# Tuning a minibinder against a bacterial pyrophosphokinase

Target sequence: MKAYLGIGANLGDRAETLRQALVMLNDHDQIDVLAVSGVYETGPVGVLDQPDFLNATAEIETSLDGKALLDVLLETELHFGRKRIKKWGPRVLDLDILLYGLVLIDEPGLNVPHPYLHLRGFVLHPLCDLIPDAIHPTLERSFRSLLDEVDDGAVHRVDNLMLWHTH

Starting binder sequence: QTREEREFEAARRFFEEHRENDDYEAFLSAADPVLATLTTPAAIQALIRLYDRFIREFRRELAAQ

Backbone model:
């Protein structure tokens, strides 16, 4: 099954964290990282007290079902030391299932396509590096069209930063 | 106080009021009406990021049983 993962980091060496996460995912016997988007950084966002994120999208091939894939993503996040001083504190690495083929999933803690995907500029920008003309399964609109509606100039591509070698 | 600041604060207040909610679907149902009232990109992104923080904590709680 072809799936699309959102990857994000906002603490420490953010690019290296993303690279190491991709290596760890690709080392899993049932996951093959096929391509990774450019890297995007969000500009200042209102009065939220958090560092800026780096975000990218990974295209993978997997034989895991959605729940098993989510479990692998959660294990990968934990490997990067999600130390919980506070429940709502910052996190080192965020991994999400954005799309799982054309499949709709609605289970506790797992919704695919990712909820509010069409409103997330920091997701739509890197996703459109990979599949700009693909159609959102329920909205029946291209991801490029969805990006055009939300693009407010707050999300910028990081020049000369590549996380992965294409095959 | 700008419209962006007012809407951002509304998103923050909603999150603070619901941060102890352990019913994922009840949280999503409560978030949809608030999100629909927001008009500024910064406020929309703020609520979505707060939503994402809640869902990640909820997923971790589910995995730990």
């Amino acid at each position: 099954m072809k799936a699309y993962l959102g990857i994000g980091a906002n603490l420490g060496d953010r690019a290296e964290t993303l690279r190491q996460a991709l290596v760890m995912l690709n080392d899993h016997d049932q996951i093959d990282v096929l391509a990774v988007s450019g890297v995007y950084e969000t500009g200042p966002v209102g009065v939220l007290d958090q560092p800026d994120f780096l975000n990218a999208t990974a295209e993978i091939e997997t034989s895991l079902d959605g729940k098993a894939l989510l479990d692998v993503l959660l294990e990968t996040e934990l490997h990067f030391g999600r130390k919980r001083i506070k429940k709502w504190g910052p996190r080192v690495l965020d991994l999400d299932i954005l799309l799982y083929g054309l499949v709709l999933i609605d289970e506790p803690g797992l919704n695919v396509p990712h909820p509010y995907l069409h409103l997330r500029g920091f997701v739509l920008h890197p996703l459109c590096d990979l599949i700009p003309d693909a159609i959102h399964p329920t909205l029946e609109r291209s991801f490029r069209s969805l990006l055009d509606e939300v693009d407010d100039g707050a999300v910028h591509r990081v020049d000369n930063l590549m996380l992965w070698h294409t095959h | 106080q700008t419209r962006e600041e007012r809407e951002f604060e509304a998103a923050r207040r909603f999150f603070e009021e619901h941060r102890e909610n352990d019913d994922y679907e009840a949280f999503l149902s409560a978030a949809d009406p608030v999100l629909a009232t927001l008009t500024t990109p910064a406020a929309i992104q703020a609520l979505i990021r707060l939503y994402d923080r809640f869902i990640r904590e909820f997923r971790r709680e589910l995995a730990a049983q």

The target is 2-amino-4-hydroxy-6-hydroxymethyldihydropteridine pyrophosphokinase, an enzyme of bacterial folate synthesis. Its site combines nonpolar loop side chains (Val47, Leu48, Trp88), acidic residues (Glu77, Asp94, Asp96), basic residues (Arg84, Lys87, Arg91) and a patch around Tyr116, Leu119 and Arg120. The 65-residue binder has three helices and engages the site mainly through helix 3.

All structures and binding effects described here are computed, and none has been measured. Each step mutates the reference, meaning the best design so far, and is compared with it.

## Step 1: F8Y/Q45L/R60W/A63M

What happens with Tyr8 in helix 1 and three hydrophobic replacements in helix 3?

Result: Predicted binding is reduced. In the reference, binder Phe8 meets target Val47, Gln45 hydrogen-bonds to the backbone of target Leu119, and Arg60 and Ala63 lie near target Arg84 and Leu74, respectively. The variant cannot be placed reliably, so contacts cannot explain the loss.

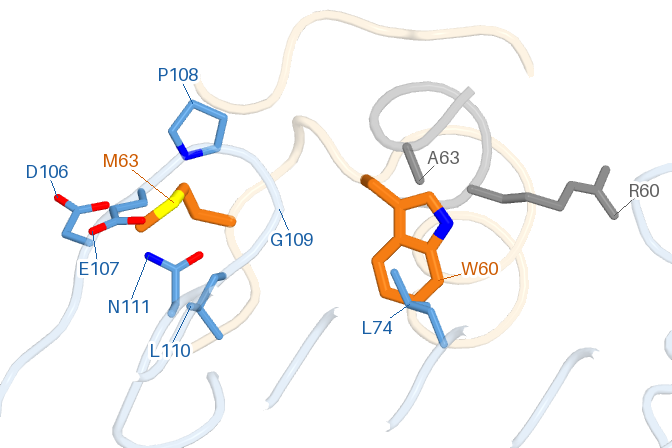
R60W and A63M overlaid on the reference pose near target Leu74 and Pro108, with old side chains gray, new ones orange and target residues blue. Throughout, dashed lines are the polar contacts of just the one model drawn; only those that persist from model to model count as bonds in the text.

## Step 2: F8W/R12L/I48D/R49E

How does the binder fare with a more hydrophobic helix 1 and two new acids in helix 3?

Result: These mutations reduce predicted binding. Binder Ile48 originally rests against target Leu119 and Arg120, and Arg49 hydrogen-bonds to target Thr42. Burying acids here may be costly, but the variant has no dependable pose, and the changes beside target Val47 could also matter.

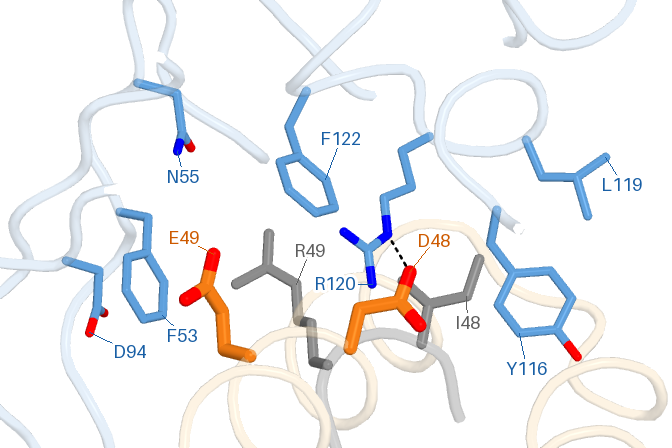
R49E and I48D with target Phe53, Asp94, Leu119 and Arg120.

## Step 3: Q45R/R60Y

What follows when helix 3 gains an arginine at 45 and trades another for tyrosine at 60?

Result: Predicted binding is improved, and this variant becomes the reference. Binder Arg45 exchanges glutamine's hydrogen bond for a salt bridge with target Asp152. Tyr60 removes a positive charge beside target Arg84, lies against target Leu74, Leu78 and Arg84, and hydrogen-bonds to Glu77. A ring with a polar tip seems suited to that mixed surface, although either mutation could supply the gain.

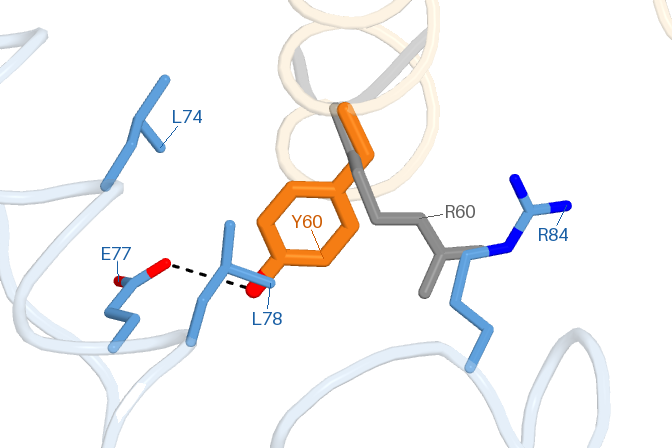
R60Y with target Leu74, Glu77, Leu78 and Arg84.

## Step 4: A31W/R45K

What do tryptophan in helix 2 and lysine at 45 do?

Result: The pair reduces predicted binding. Binder Trp31 gains a hydrogen bond and closer contact with target Tyr116, while Lys45 keeps the bridge to target Asp152. The cost may lie elsewhere, as binder Tyr24 loses target Lys87 and binder Pro41 loses target Asp152.

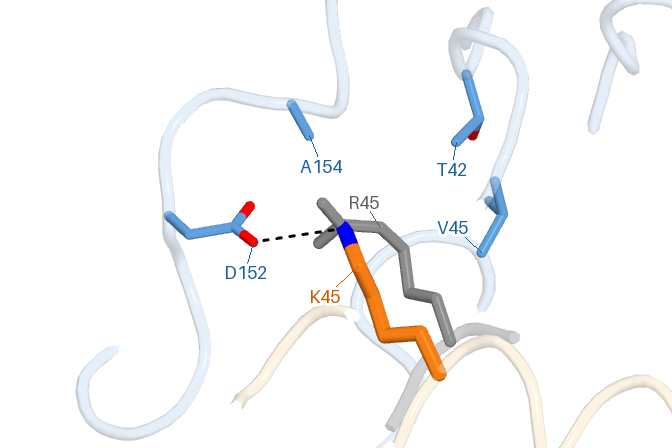
R45K with target Asp152 and Ala154.

## Step 5: F8L/Y24F

Does it matter if position 8 loses its ring and position 24 its hydroxyl?

Result: Predicted binding is greatly reduced. In the reference, binder Phe8 touches target Gly46 and Leu48, and Tyr24 hydrogen-bonds to target Lys87. Leucine offers less surface and phenylalanine has no hydrogen-bonding tip, but without a trustworthy model of the complex these explanations are tentative.

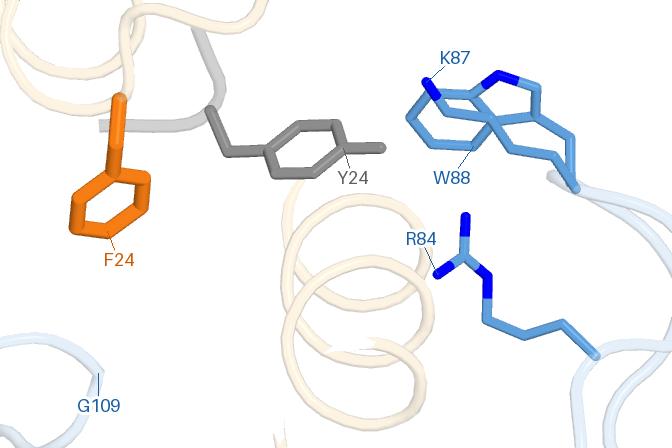
Y24F overlaid on the reference pose near target Lys87 and Trp88.

## Step 6: F8L/E57D

What if Leu8 is paired with a shorter acid in helix 3?

Result: Predicted binding is reduced. Binder Leu8 only grazes target Val47, giving up the ring's loop contacts. Asp57 forms a salt bridge with target Arg91, whereas glutamate reached target Arg84 and Trp88. Keeping the charge does not guarantee keeping the partners, and either mutation may contribute to the loss.

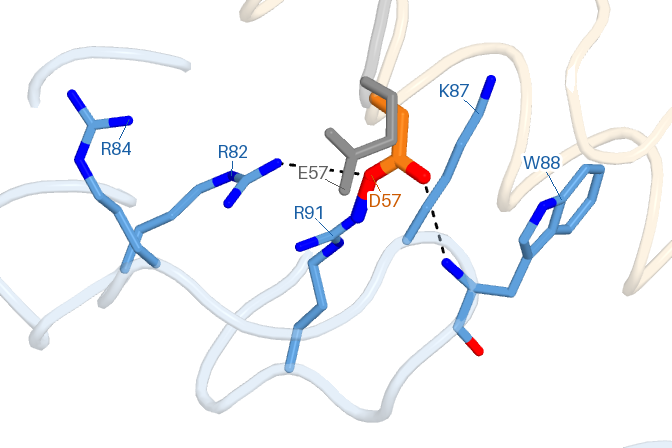
E57D with target Arg84, Trp88 and Arg91.

## Step 7: A46S/R53M/I55L

How does helix 3 respond to serine at 46, methionine at 53 and leucine at 55?

Result: The trio improves predicted binding and is carried forward. Binder Arg53 hydrogen-bonded to the backbone of target Trp88 but sat near the positive Arg91. Met53 fits against target Leu48, Trp88 and Arg91 without that repulsion, a plausible source of the gain. Its effect is not isolated: Ser46 adds light contact with the target's Val45–Val47 loop, and Leu55 takes over isoleucine's contact with target Gly109.

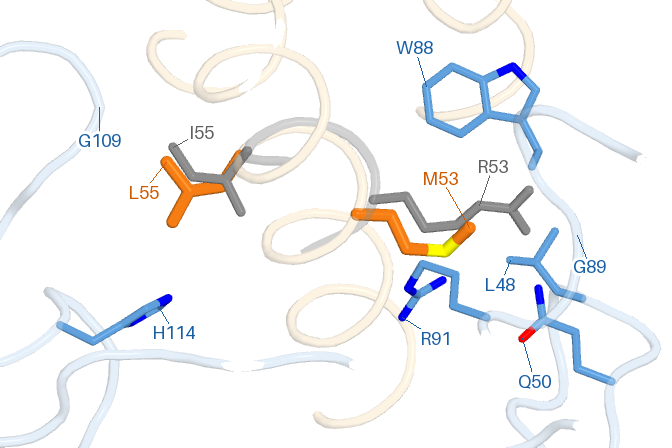
R53M and I55L with target Leu48, Trp88, Arg91 and Gly109.

## Step 8: S29R/D32P/L50V/R56K

What comes of arginine and proline in helix 2, with valine and lysine in helix 3?

Result: Predicted binding is improved, and all four mutations enter the reference. Binder Lys56 keeps arginine's salt bridges to target Glu77 and Asp94 and its hydrogen bond to the Leu95 backbone, apparently with less repulsion from target Arg91. Binder Arg29 makes no lasting contact, Pro32 gives up a hydrogen bond to target Tyr116, and Val50 keeps target Leu48 but loses Val47. Charge relief may outweigh those losses, though the gain belongs to the whole set.

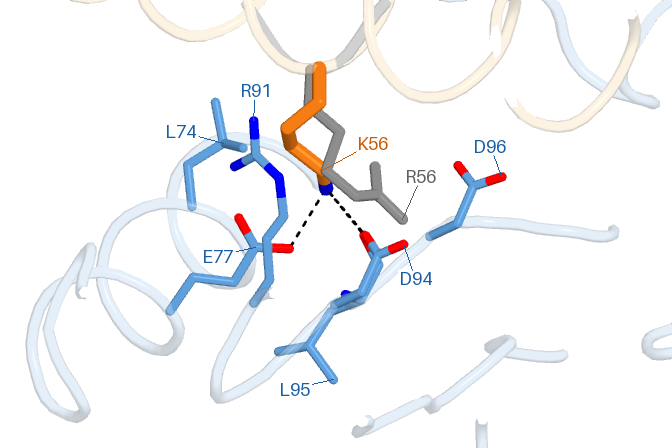
R56K with target Glu77, Arg91, Asp94 and Leu95.

## Step 9: F15T/L35M/P41L/S46T

What is the effect of these mutations spread over all three helices?

Result: Predicted binding is essentially unchanged, so the reference stays. Binder Thr15 loses phenylalanine's contacts with target Leu48 and Trp88, while Leu41 gains target Val150 and Asp152. Met35 still meets target Tyr116, and Thr46 remains marginal. Gains and losses may cancel.

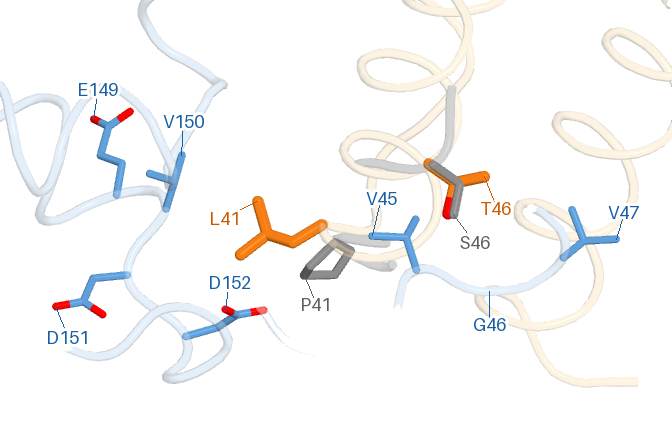
S46T and P41L with target Val45, Val150 and Asp152.

## Step 10: S46A/F54L/L62E

How does helix 3 fare with alanine restored at 46, leucine at 54 and glutamate at 62?

Result: Predicted binding is sharply reduced. Binder Ala46 loses serine's light loop contact, and Glu62 abandons target Pro108. Leu54 still touches target Trp88 but cannot offer ring-to-ring contact, and binder Glu57 loses its bridge to target Arg84. Several losses probably add up.

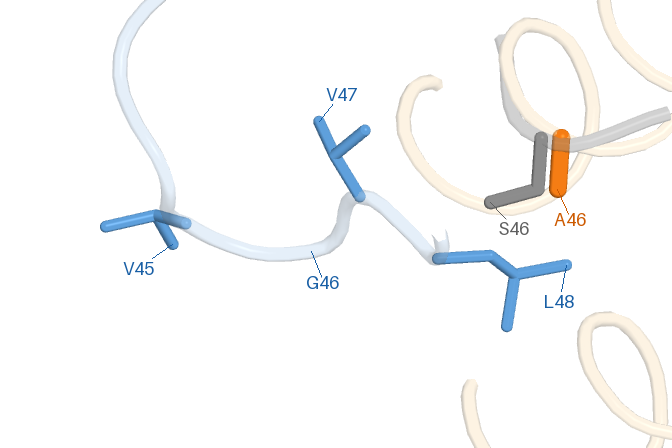
S46A with target Val45, Gly46, Val47 and Leu48.

## Step 11: M53F/L55R/Y60A

What if positions 53 and 55 grow while 60 shrinks?

Result: The combination greatly reduces predicted binding. Binder Phe53 reaches additional target residues, including Gln50, and Arg55 trades target Gly109 for bonds to Asp96 and His114. However, Ala60 loses tyrosine's hold on target Leu74, Glu77, Leu78 and Arg82, and binder Asp52 loses its hydrogen bond to target His114. The new contacts apparently cannot compensate.

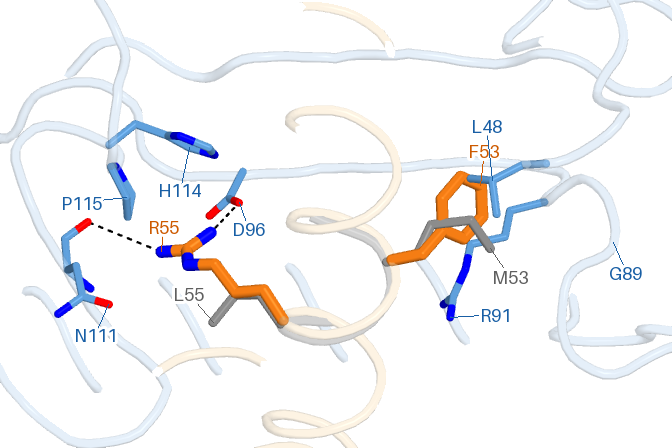
M53F and L55R with target Leu48, Arg91, Asp96 and His114.

## Step 12: F15H/P41E/F54W/E57N

What happens when three binder neighbours of target Trp88 change, along with position 41?

Result: Predicted binding is strongly reduced. Binder His15 and Trp54 keep their predecessors' partners, and Glu41 meets target Asp151. Asn57 replaces salt bridges to target Arg82 and Arg84 with hydrogen bonds to Arg91 and the Lys87 backbone. Removing an acid from this basic loop is a likely cost, though it is not tested alone.

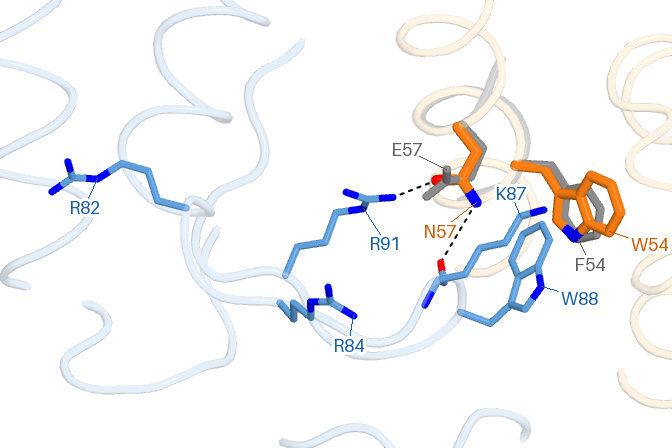
E57N and F54W with target Arg82, Arg84, Lys87 and Trp88.

## Step 13: Y24S/F54Y/K56R

How does a return to Arg56 fare alongside Ser24 and Tyr54?

Result: Together they reduce predicted binding. Binder Ser24 no longer reaches target Trp88, although Tyr54 still does. Arg56 keeps target Asp94 but lacks lysine's bonds to Glu77 and the Leu95 backbone. This fits a preference for lysine at 56, but the missing ring at 24 could matter as much.

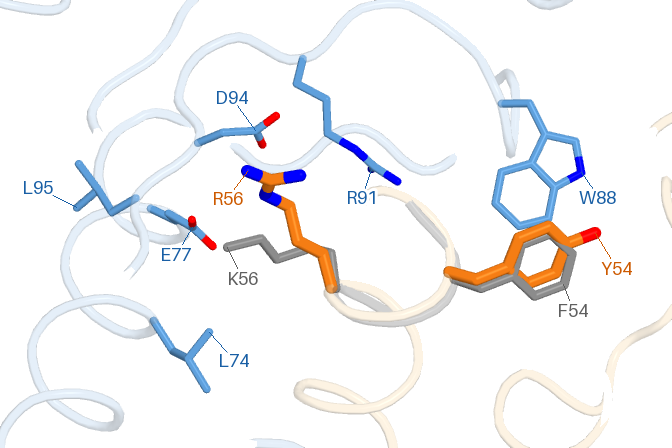
K56R and F54Y with target Glu77, Trp88, Asp94 and Leu95.

## Step 14: F8L/F15R/I48V

What follows from replacing two helix 1 phenylalanines and shortening Ile48?

Result: Predicted binding is reduced. Binder Leu8 loses target Gly46, Arg15 exchanges target Leu48 for a hydrogen bond to the target's Val47 backbone, and Val48 loses target Leu119. Thinner nonpolar contact may be responsible, together with binder Glu57 losing target Arg84 and Trp88.

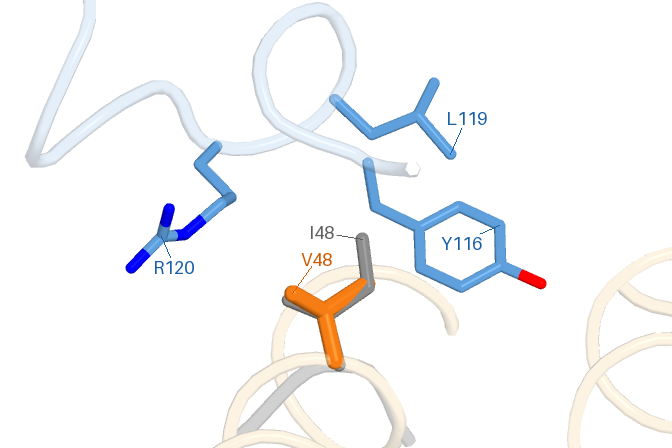
I48V with target Tyr116, Leu119 and Arg120.

## Step 15: R45M/L55I

What do methionine at 45 and a return to isoleucine at 55 do?

Result: They leave predicted binding about the same and are not kept. In this reference, binder Arg45 contacts target Ala154 without its earlier salt bridge, and Met45 finds target Arg120 and Phe122 instead. Ile55 merely brushes target Gly109 and His114. Both positions appear to allow some variation.

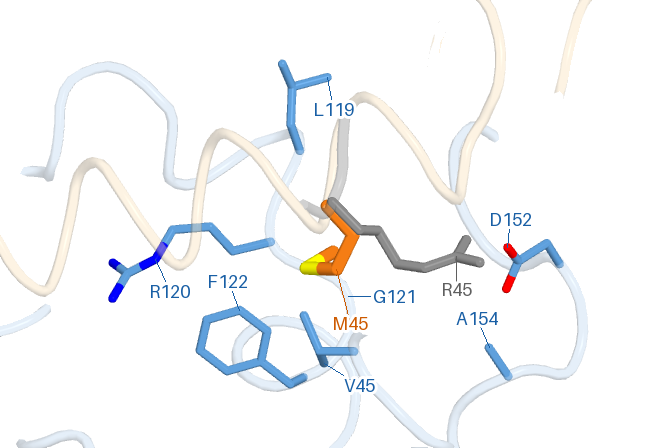
R45M with target Arg120, Phe122, Asp152 and Ala154.

## Step 16: S46F/Y51R/D52G

How does helix 3 respond to phenylalanine at 46, arginine at 51 and glycine at 52?

Result: Predicted binding is reduced. Binder Phe46 gains target Leu48, and Arg51 swaps target His114 for Pro115 while keeping Tyr116. Gly52 loses aspartate's salt bridge to target Arg120 and hydrogen bond to His114. Those lost bonds, and glycine's tendency to loosen helices, may explain the decline.

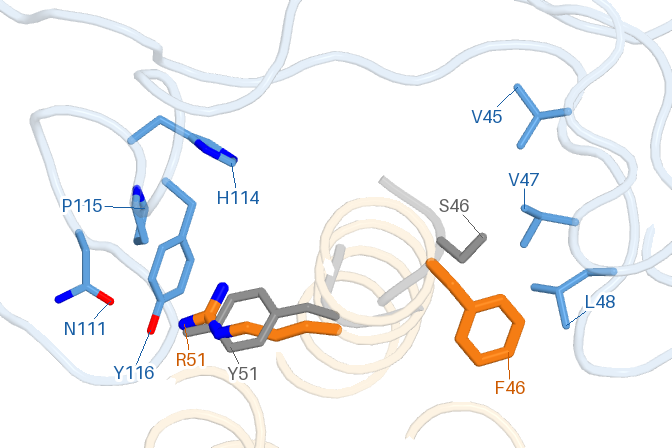
Y51R and S46F with target Leu48, His114, Pro115 and Tyr116.

## Step 17: I48V/R59Q

What if Val48 is paired with a neutral side chain at 59?

Result: Predicted binding is roughly unchanged, and the reference stands. Binder Val48 retains isoleucine's partners here, suggesting that the helix 1 mutations mattered more in step 14. Gln59 preserves contact with target Leu70 and Leu74 and the hydrogen bond to the Gly109 backbone. It loses the bridge to target Asp96, but binder Lys56 picks up that partner, perhaps compensating.

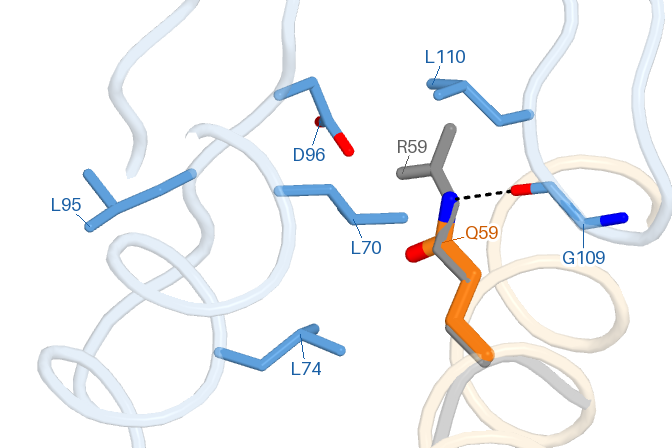
R59Q with target Leu70, Leu74, Asp96 and Gly109.

## The final design: S29R/D32P/Q45R/A46S/L50V/R53M/I55L/R56K/R60Y

The best design combines the mutations of steps 3, 7 and 8. Its predicted binding is greatly improved over the start, and its interface is modelled with confidence.

Final sequence: QTREEREFEAARRFFEEHRENDDYEAFLRAAPPVLATLTTPAAIRSLIRVYDMFLKEFRYELAAQ

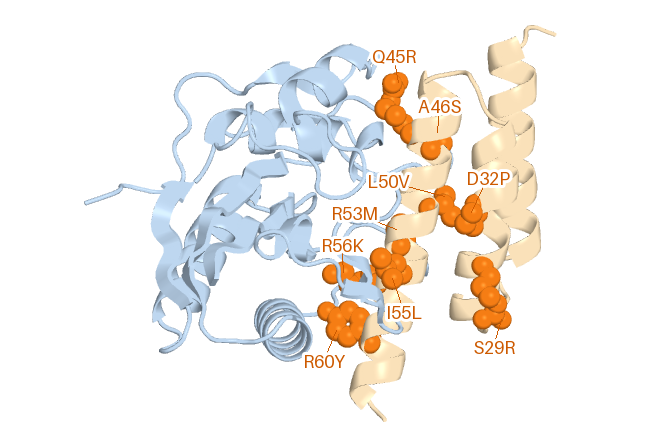
The final complex, with the target pale blue, the binder pale orange and side chains that differ from the start as orange spheres.

## What this target wants from a binder

The predictions favor a helix 3 that matches the target's local charges: Asp52 facing target His114 and Arg120, Lys56 facing target Glu77 and Asp94, and Glu57 reaching target Arg82 and Arg84. They also favor neutral Met53 beside target Leu48 and Trp88, and Tyr60 against target Leu74, Glu77 and Leu78. Binder rings support this core, with Phe8 on the target's Gly46–Val47 loop and Tyr24 and Phe54 around target Trp88.

Binder position 48 appears to accept isoleucine or valine, and 45, 55 and 59 also allow alternatives. Because the mutations come in groups, these individual preferences are inferences. The predictions argue against crowding target Arg91 with arginines, removing the acid at binder position 52, shortening or neutralizing the one at 57, and giving up the rings at 8, 24, 54 or 60, even in exchange for new contacts elsewhere.